The starting design was an antibody Fv modelled against the DUF7660 domain-containing protein from Nonomuraea glycinis.

Target: MDLVTDTERIVTREDLANFVAALAAAADSPEVDEWENNNLPRFLDGLSGWLYGMRGYFVNQGLNEPEQPSWKLVGEMLAAATLYE

Starting design: VH: EVKLVESGGGLGQPGGSLRLSCATSGFKFDTAHMNWARQPPGKALEWLGFIFGIGKIGTTEYSASVKGRFTISRDNSQGILYLQMNTLRAEDSATYYCARKKQRALAYWGQGTSVTVSS VL: DVLMTQTPLSLPVSLGDQASISCRFSQSLDEVVLKSSFEWYLQKSGQSPKLLIYKASNRASGVPDRFSGSGSGTDFTLKISRVEAEDLGVYYCFQSLYDTSTFGGGTKLEIK

Structure prediction before any mutation:
């Protein structure tokens, strides 16, 4: 799967569910070797680190951080969690 | 083998600019968490900032000491990390290091490049 | 704005001594979360820093077992059980929990 391209397509809750299902399939395949965070403790650690630093993601785009995440933002943080160290 | 090599240091003028480069090899650069730090002569290490991203999904942050004056960027096709230093001050005189974060730690460091800002 | 106080600034030793270096955070933070983003580095004279300990207590690859890290609450300690000549240099603690990161002030481990 292409993490950037696939997250850009997320609009609805169903789109997010489909993305997460694809992510789970990737995790259960040789594709997981491309992830820096390829086990549950490392994945959660990466997600936590991204959330602490996520303000920069909005600032770099000239945006305010939203009070509530969109379905797309949830997909993006999960994509980041696979690689954020 | 992970390698990081800084360059672009030298003499700067107060109020002027310099751009440092960090050439990288031996790892997937475009999704790496890359950092800059510095060390003034005879003083402690100081963290300056980081850049991380997966294409458009990215974040940066800076220490208060350089925020607004320094900019971290990268060229993923060449595997080069940059530090743009604007509005230079004498206290910016230091050895500058790039470092790659791995498993929440700065596991790989370059050799450093020296910057001197005349007073 | 997380401040760390690293002590001592200078630690004179004889080869073979035990050594202990401390880092204390000025603010209360969750110990488990803080440990996840806490490291020790050694910088030998004329060299770049090298990672010694990550996640408060895990030795980096190639680091001898005479180095050990520990933490309780907001206090973190690096111990060297038997100092060797190659251990001399400046030690730094480091935290990267929040969106900004901070080095401690350094401890110079040097011969008496």
């Amino acid at each position: 799967m292409d993490l950037v391209t696939d997250t850009e397509r997320i609009v609805t809750r169903e789109d997010l569910a489909n993305f997460v299902a694809a992510l789970a399939a990737a995790a259960d395949s040789p594709e997981v070797d491309e992830w820096e965070n390829n086990n549950l403790p490392r994945f959660l650690d990466g997600l936590s680190g991204w959330l602490y630093g996520m303000r920069g993601y909005f600032v770099n785009q000239g945006l305010n951080e939203p009070e509530q995440p969109s379905w797309k933002l949830v997909g993006e943080m999960l994509a980041a969690a696979t690689l954020y160290e | 083998e992970v390698k990081l090599v800084e360059s672009g240091g030298g003499l700067g003028q107060p109020g002027g600019s310099l751009r440092l480069s960090c050439a990288t090899s031996g790892f997937k650069f475009d999704t790496a968490h890359m950092n800059w730090a510095r060390q003034p002569p005879g003083k402690a290490l100081e963290w300056l900032g980081f850049i991380f991203g997966i294409g458009k999904i990215g974040t940066t942050e800076y220490s208060a000491s350089v925020k607004g004056r320094f900019t971290i960027s990268r060229d993923n096709s060449q595997g080069i990390l940059y530090l743009q230093m604007n509005t230079l001050r004498a206290e910016d005189s230091a050895t500058y290091y790039c470092a790659r974060k791995k498993q929440r730690a700065l596991a790989y460091w370059g050799q450093g490049t020296s910057v001197t800002v005349s007073s | 704005d997380v401040l760390m106080t690293q002590t001592p600034l200078s630690l004179p030793v004889s080869l073979g001594d035990q050594a202990s270096i401390s880092c204390r955070f000025s603010q209360s933070l969750d110990e488990v979360v803080l440990k996840s983003s806490f490291e020790w580095y050694l910088q030998k004279s004329g060299q770049s820093p090298k990672l010694l300990i990550y996640k408060a207590s895990n030795r980096a690859s190639g680091v001898p077992d005479r180095f050990s890290g520990s933490g309780s609450g907001t206090d973190f300690t690096l111990k060297i059980s038997r100092v060797e000549a190659e251990d001399l240099g400046v030690y730094y603690c480091f935290q990267s929990l929040y969106d900004t990161s901070t080095f401690g002030g350094g401890t110079k481990l040097e011969i008496k």

Binding here was predicted from computed structures, and nothing was measured experimentally. HC and LC mark the antibody's heavy and light chains, each numbered sequentially. Residues without a chain label are the target's.

CDR-H2 rested on a greasy, mostly helical patch that included V4, W50, L83 and Y84. CDR-H3 made salt bridges to E36, D45 and the terminal E85, while CDR-L3 lay along Y52, G53 and R55.

The first trial was HC F52M, in CDR-H2, and it was predicted to bind less tightly than the starting design. The phenylalanine had packed against W50, L83 and Y84, but methionine kept only Y84. Neighbouring HC I54 and HC I57 also lost contacts, suggesting that a flexible chain supported the loop less well than a flat ring.

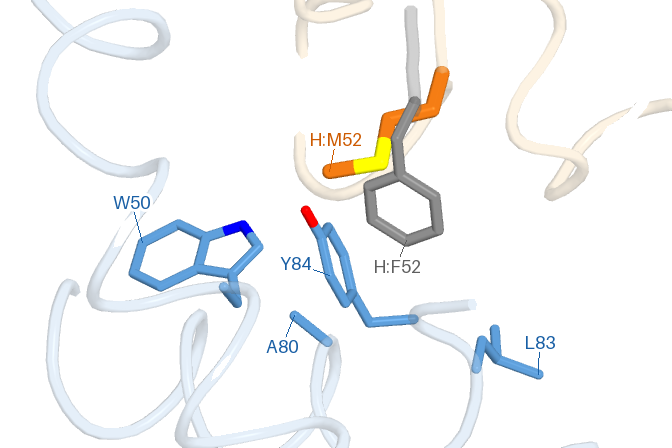
HC F52M with W50, A80, L83 and Y84, showing the old side chain in gray, the new one in orange and target residues in blue. Only one of the repeated predictions is pictured each time, with dashes for its possible hydrogen bonds; the text follows the consensus of the predictions, so the two can differ.

HC T31F, in CDR-H1, was computed to be neither stronger nor weaker than the running best. Both residues leaned on L83, so the extra bulk found no new partner.

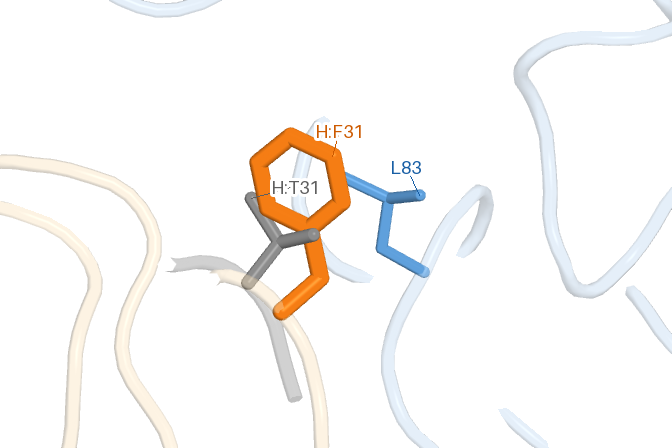
HC T31F beside L83.

With HC F52L, predicted engagement of the target fell. Leucine, like methionine, held Y84 but let go of W50 and L83. New hydrogen bonds from the HC framework to N60 apparently did not compensate.

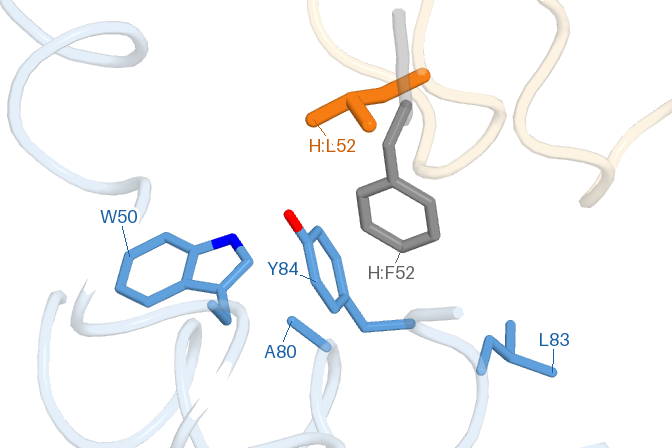
HC F52L with W50, A80, L83 and Y84.

HC H33I, in CDR-H1, was a loss for predicted binding. Isoleucine still packed on Y84 and E85, but could not make histidine's hydrogen bond to Y84. That polar link probably mattered, although HC I57 and HC T59 also slipped off W50.

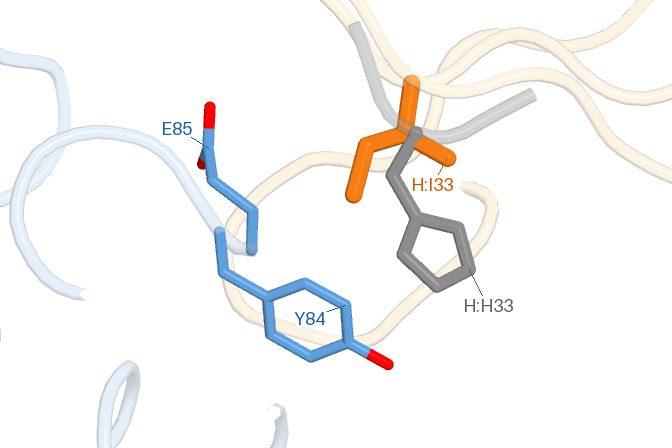
HC H33I next to Y84 and E85.

In the HC F50L/Q103Y variant, modelled recognition of the target was far poorer. HC F50, in CDR-H2, had only grazed Y84, while HC Q103, in CDR-H3, had packed on R42 and hydrogen-bonded to E85 through its backbone. The variant could not be placed reliably, leaving the cause unclear.

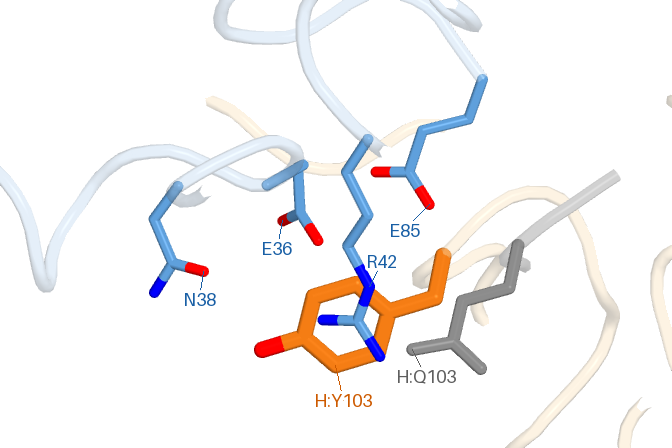
HC Q103Y with E36, N38, R42 and E85.

LC Y98L, in CDR-L3, was expected to stick about as well as before. Leucine took over the packing on Y52, so this contact did not seem to need a ring.

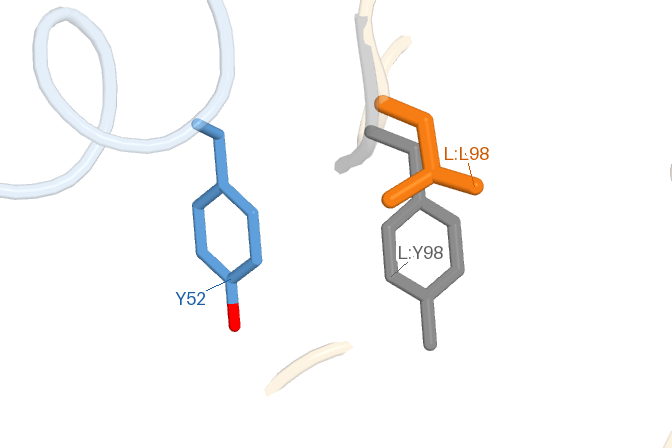
LC Y98L against Y52.

HC T59V, in CDR-H2, likewise left predicted binding about level with the running best. Valine has nearly threonine's shape and kept the packing on W50, G56 and Y57, though the hydrogen bond to the Y57 backbone disappeared. Shape may have counted for more than the hydroxyl.

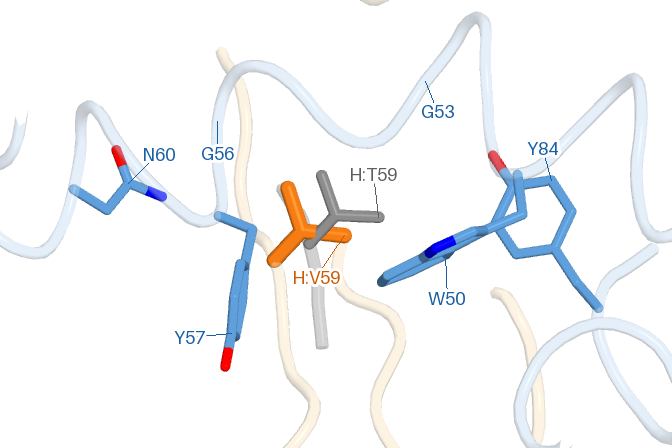
HC T59V among W50, G53, G56, Y57, N60 and Y84.

The HC F52Y/LC Y98W variant was the weaker binder in the prediction. Tryptophan still packed on Y52. The new tyrosine kept W50 and Y84 and hydrogen-bonded to the Y84 backbone, but lost L83. Its hydroxyl may have pulled the ring out of position, though the two mutations could not be separated.

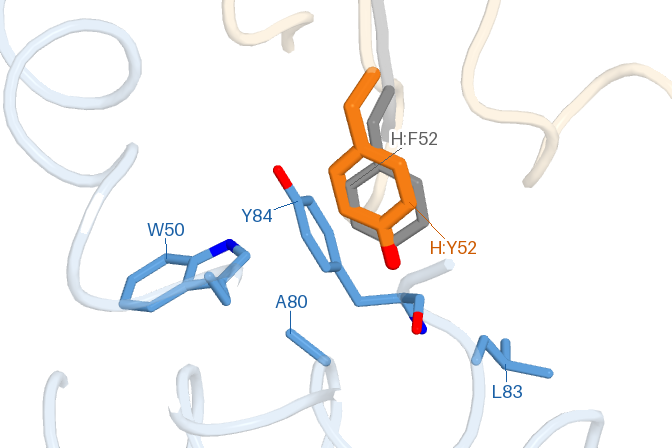
HC F52Y with W50, A80, L83 and Y84.

HC F52Y/I57G sharply reduced predicted engagement, and no trustworthy bound structure emerged. HC I57 had packed on T7, W50 and E76. Removing that side chain while altering the nearby ring plausibly undermined the hold of CDR-H2.

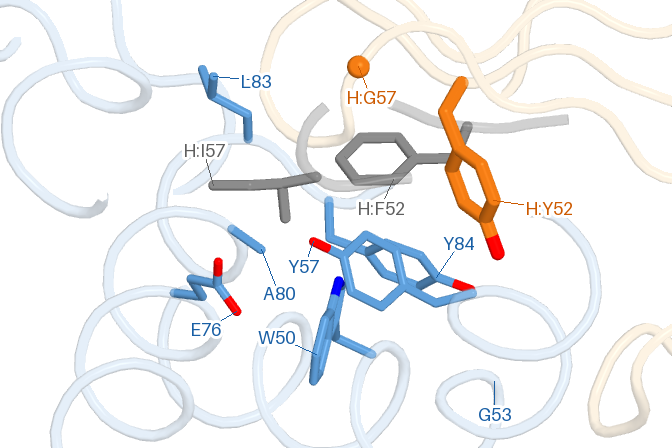
HC F52Y/I57G with W50, G53, Y57, E76, A80, L83 and Y84.

HC G58Y, in CDR-H2, was a gain for predicted binding and became the running best. Glycine had merely brushed W50, Y57 and N60, whereas tyrosine packed on N60, perhaps because a flat ring suits a flat amide. Elsewhere, HC K102 no longer sat near the like-charged R42, and LC L97 left Y52.

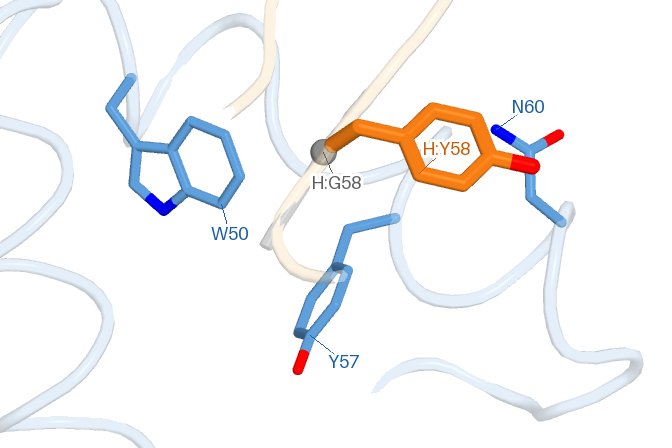
HC G58Y near W50, Y57 and N60.

In the HC F52W/G55D variant, computed recognition was much poorer. Tryptophan packed on G53 and Y84, giving up W50 and L83. The aspartate, replacing a CDR-H2 glycine that had skimmed V4, met W50. The whole antibody shifted, HC T31 and HC I54 left L83, and HC H33 lost its hydrogen bond to Y84. The larger ring, the new charge or both could have been responsible.

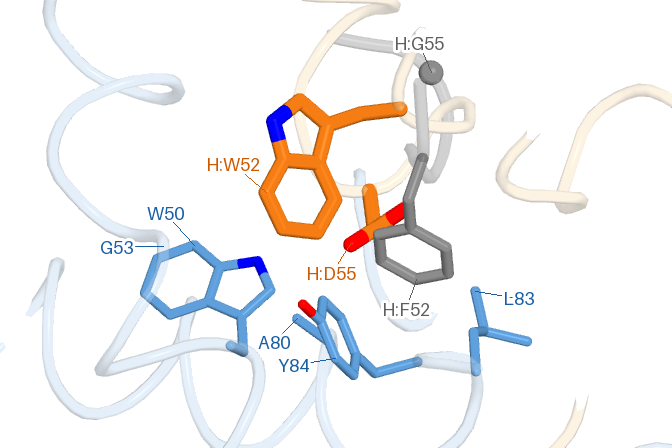
HC F52W/G55D with W50, G53, A80, L83 and Y84.

HC F52L, now alongside HC Y58, was predicted to stick far less tightly than the running best. Leucine again kept only Y84, and this time HC H33 came away from that residue too. The tyrosine evidently could not cover for the missing phenylalanine.

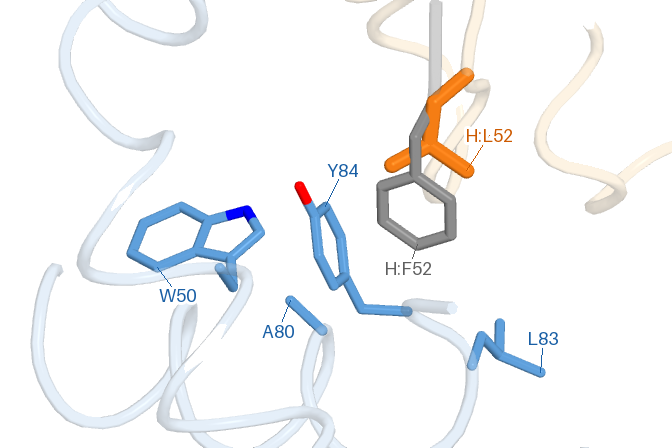
HC F52L with W50, A80, L83 and Y84 around it.

HC I54Y/LC D30P was modelled as binding less tightly than the running best. Isoleucine had packed on V4 and L83. Tyrosine kept these, reached L3, A79 and A80, and hydrogen-bonded to the E76 backbone. LC position 30, in CDR-L1, had no lasting contact either way. The richer contacts did not explain the drop, and the proline may have contributed.

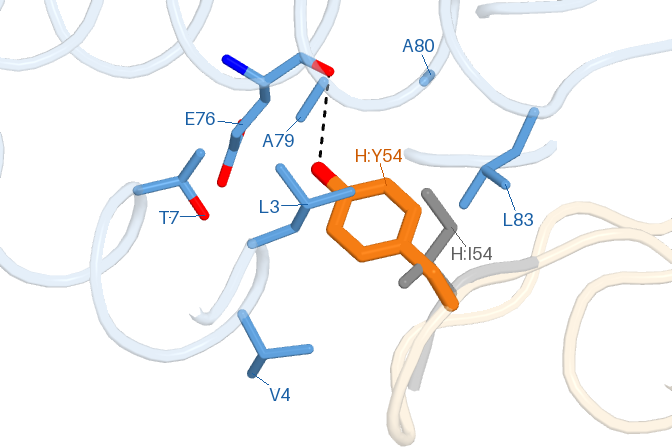
HC I54Y among L3, V4, T7, E76, A79, A80 and L83.

The LC S36N/D99E variant was the stronger predicted binder and became the running best, with HC G58Y carried along. In CDR-L1, serine had only grazed D45, and asparagine made no stable contact. In CDR-L3, aspartate had formed a salt bridge with R55, while glutamate just brushed Y52 and G53. These contacts did not account for the gain, and neither mutation could be credited alone.

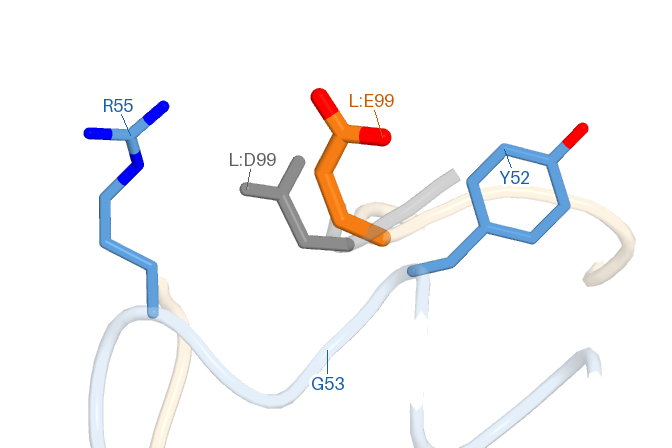
LC D99E near Y52, G53 and R55.

HC Y58I reduced computed engagement relative to the running best. Packing on N60 gave way to a hydrogen bond from the isoleucine's backbone. HC F50 also left Y84, HC F52 left A80 and HC T59 stopped packing on G53, hinting that the tyrosine helped seat the whole loop.

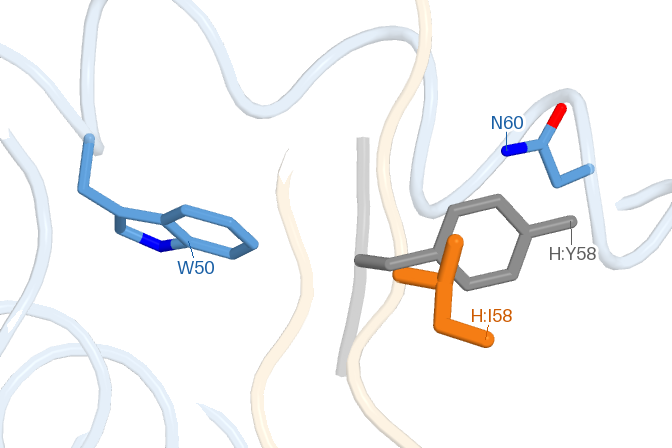
HC Y58I with W50 and N60.

HC Y58L/LC V32I was a large loss for predicted binding. Leucine hardly reached Y57 and N60, where tyrosine had packed on the latter, and the salt bridge from HC K56 to E8 broke. LC position 32, in CDR-L1, had no steady partner before or after.

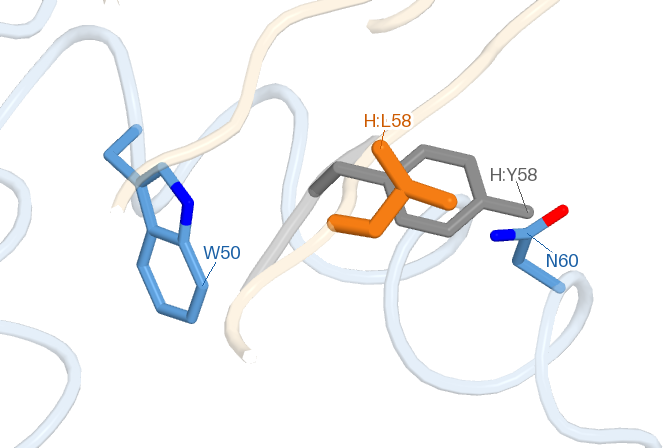
HC Y58L with W50 and N60.

With HC Y58L alone, modelled recognition was also far poorer, so this mutation was enough for a large drop. Leucine hydrogen-bonded to N60 through its backbone without packing on it, and HC T59 lost its packing on W50 and G53. A branched, greasy side chain seemed a poor substitute for the ring.

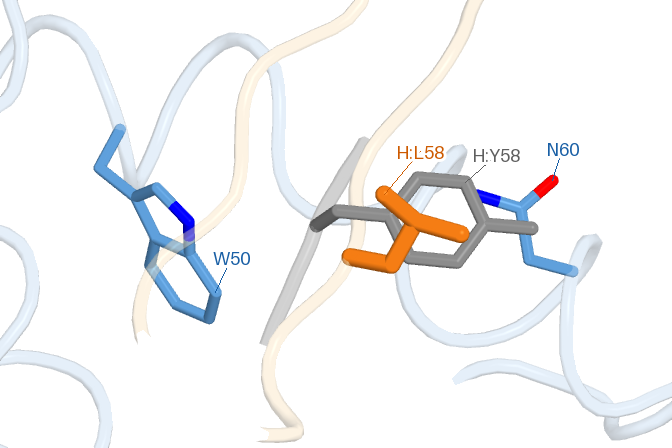
HC Y58L beside W50 and N60.

The overall best design carried HC G58Y and LC S36N/D99E. It was predicted to bind far better than the start, with a confidently modelled interface.

Final design: VH: EVKLVESGGGLGQPGGSLRLSCATSGFKFDTAHMNWARQPPGKALEWLGFIFGIGKIYTTEYSASVKGRFTISRDNSQGILYLQMNTLRAEDSATYYCARKKQRALAYWGQGTSVTVSS VL: DVLMTQTPLSLPVSLGDQASISCRFSQSLDEVVLKNSFEWYLQKSGQSPKLLIYKASNRASGVPDRFSGSGSGTDFTLKISRVEAEDLGVYYCFQSLYETSTFGGGTKLEIK

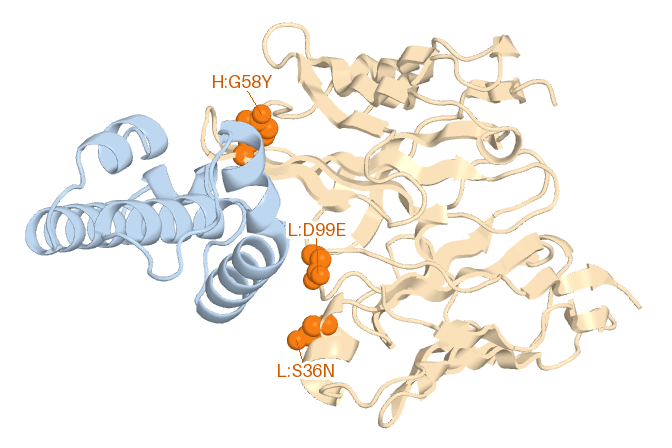
The final complex, with the target in pale blue, the binder in pale orange and side chains that differ from the start as orange spheres.

For this target, the predictions favored a well-seated CDR-H2. That meant phenylalanine at HC 52 against W50, L83 and Y84, tyrosine at HC 58 against N60, and histidine at HC 33 to hydrogen-bond with Y84. The best design also kept isoleucines at HC 54 and HC 57 on the greasy patch. Its basic residues met the target's acids, HC K56 with E8, HC K102 with E36 and HC R104 with D45, though their value was never tested directly.

There was room for threonine or valine at HC 59, threonine or phenylalanine at HC 31, and tyrosine or leucine at LC 98. LC N36 and LC E99 were favored as a pair, even without the salt bridge to R55. The predictions argued against aliphatic replacements at HC 33, HC 52 and HC 58, and every variant with a larger ring at HC 52 also fared worse, though always alongside another mutation.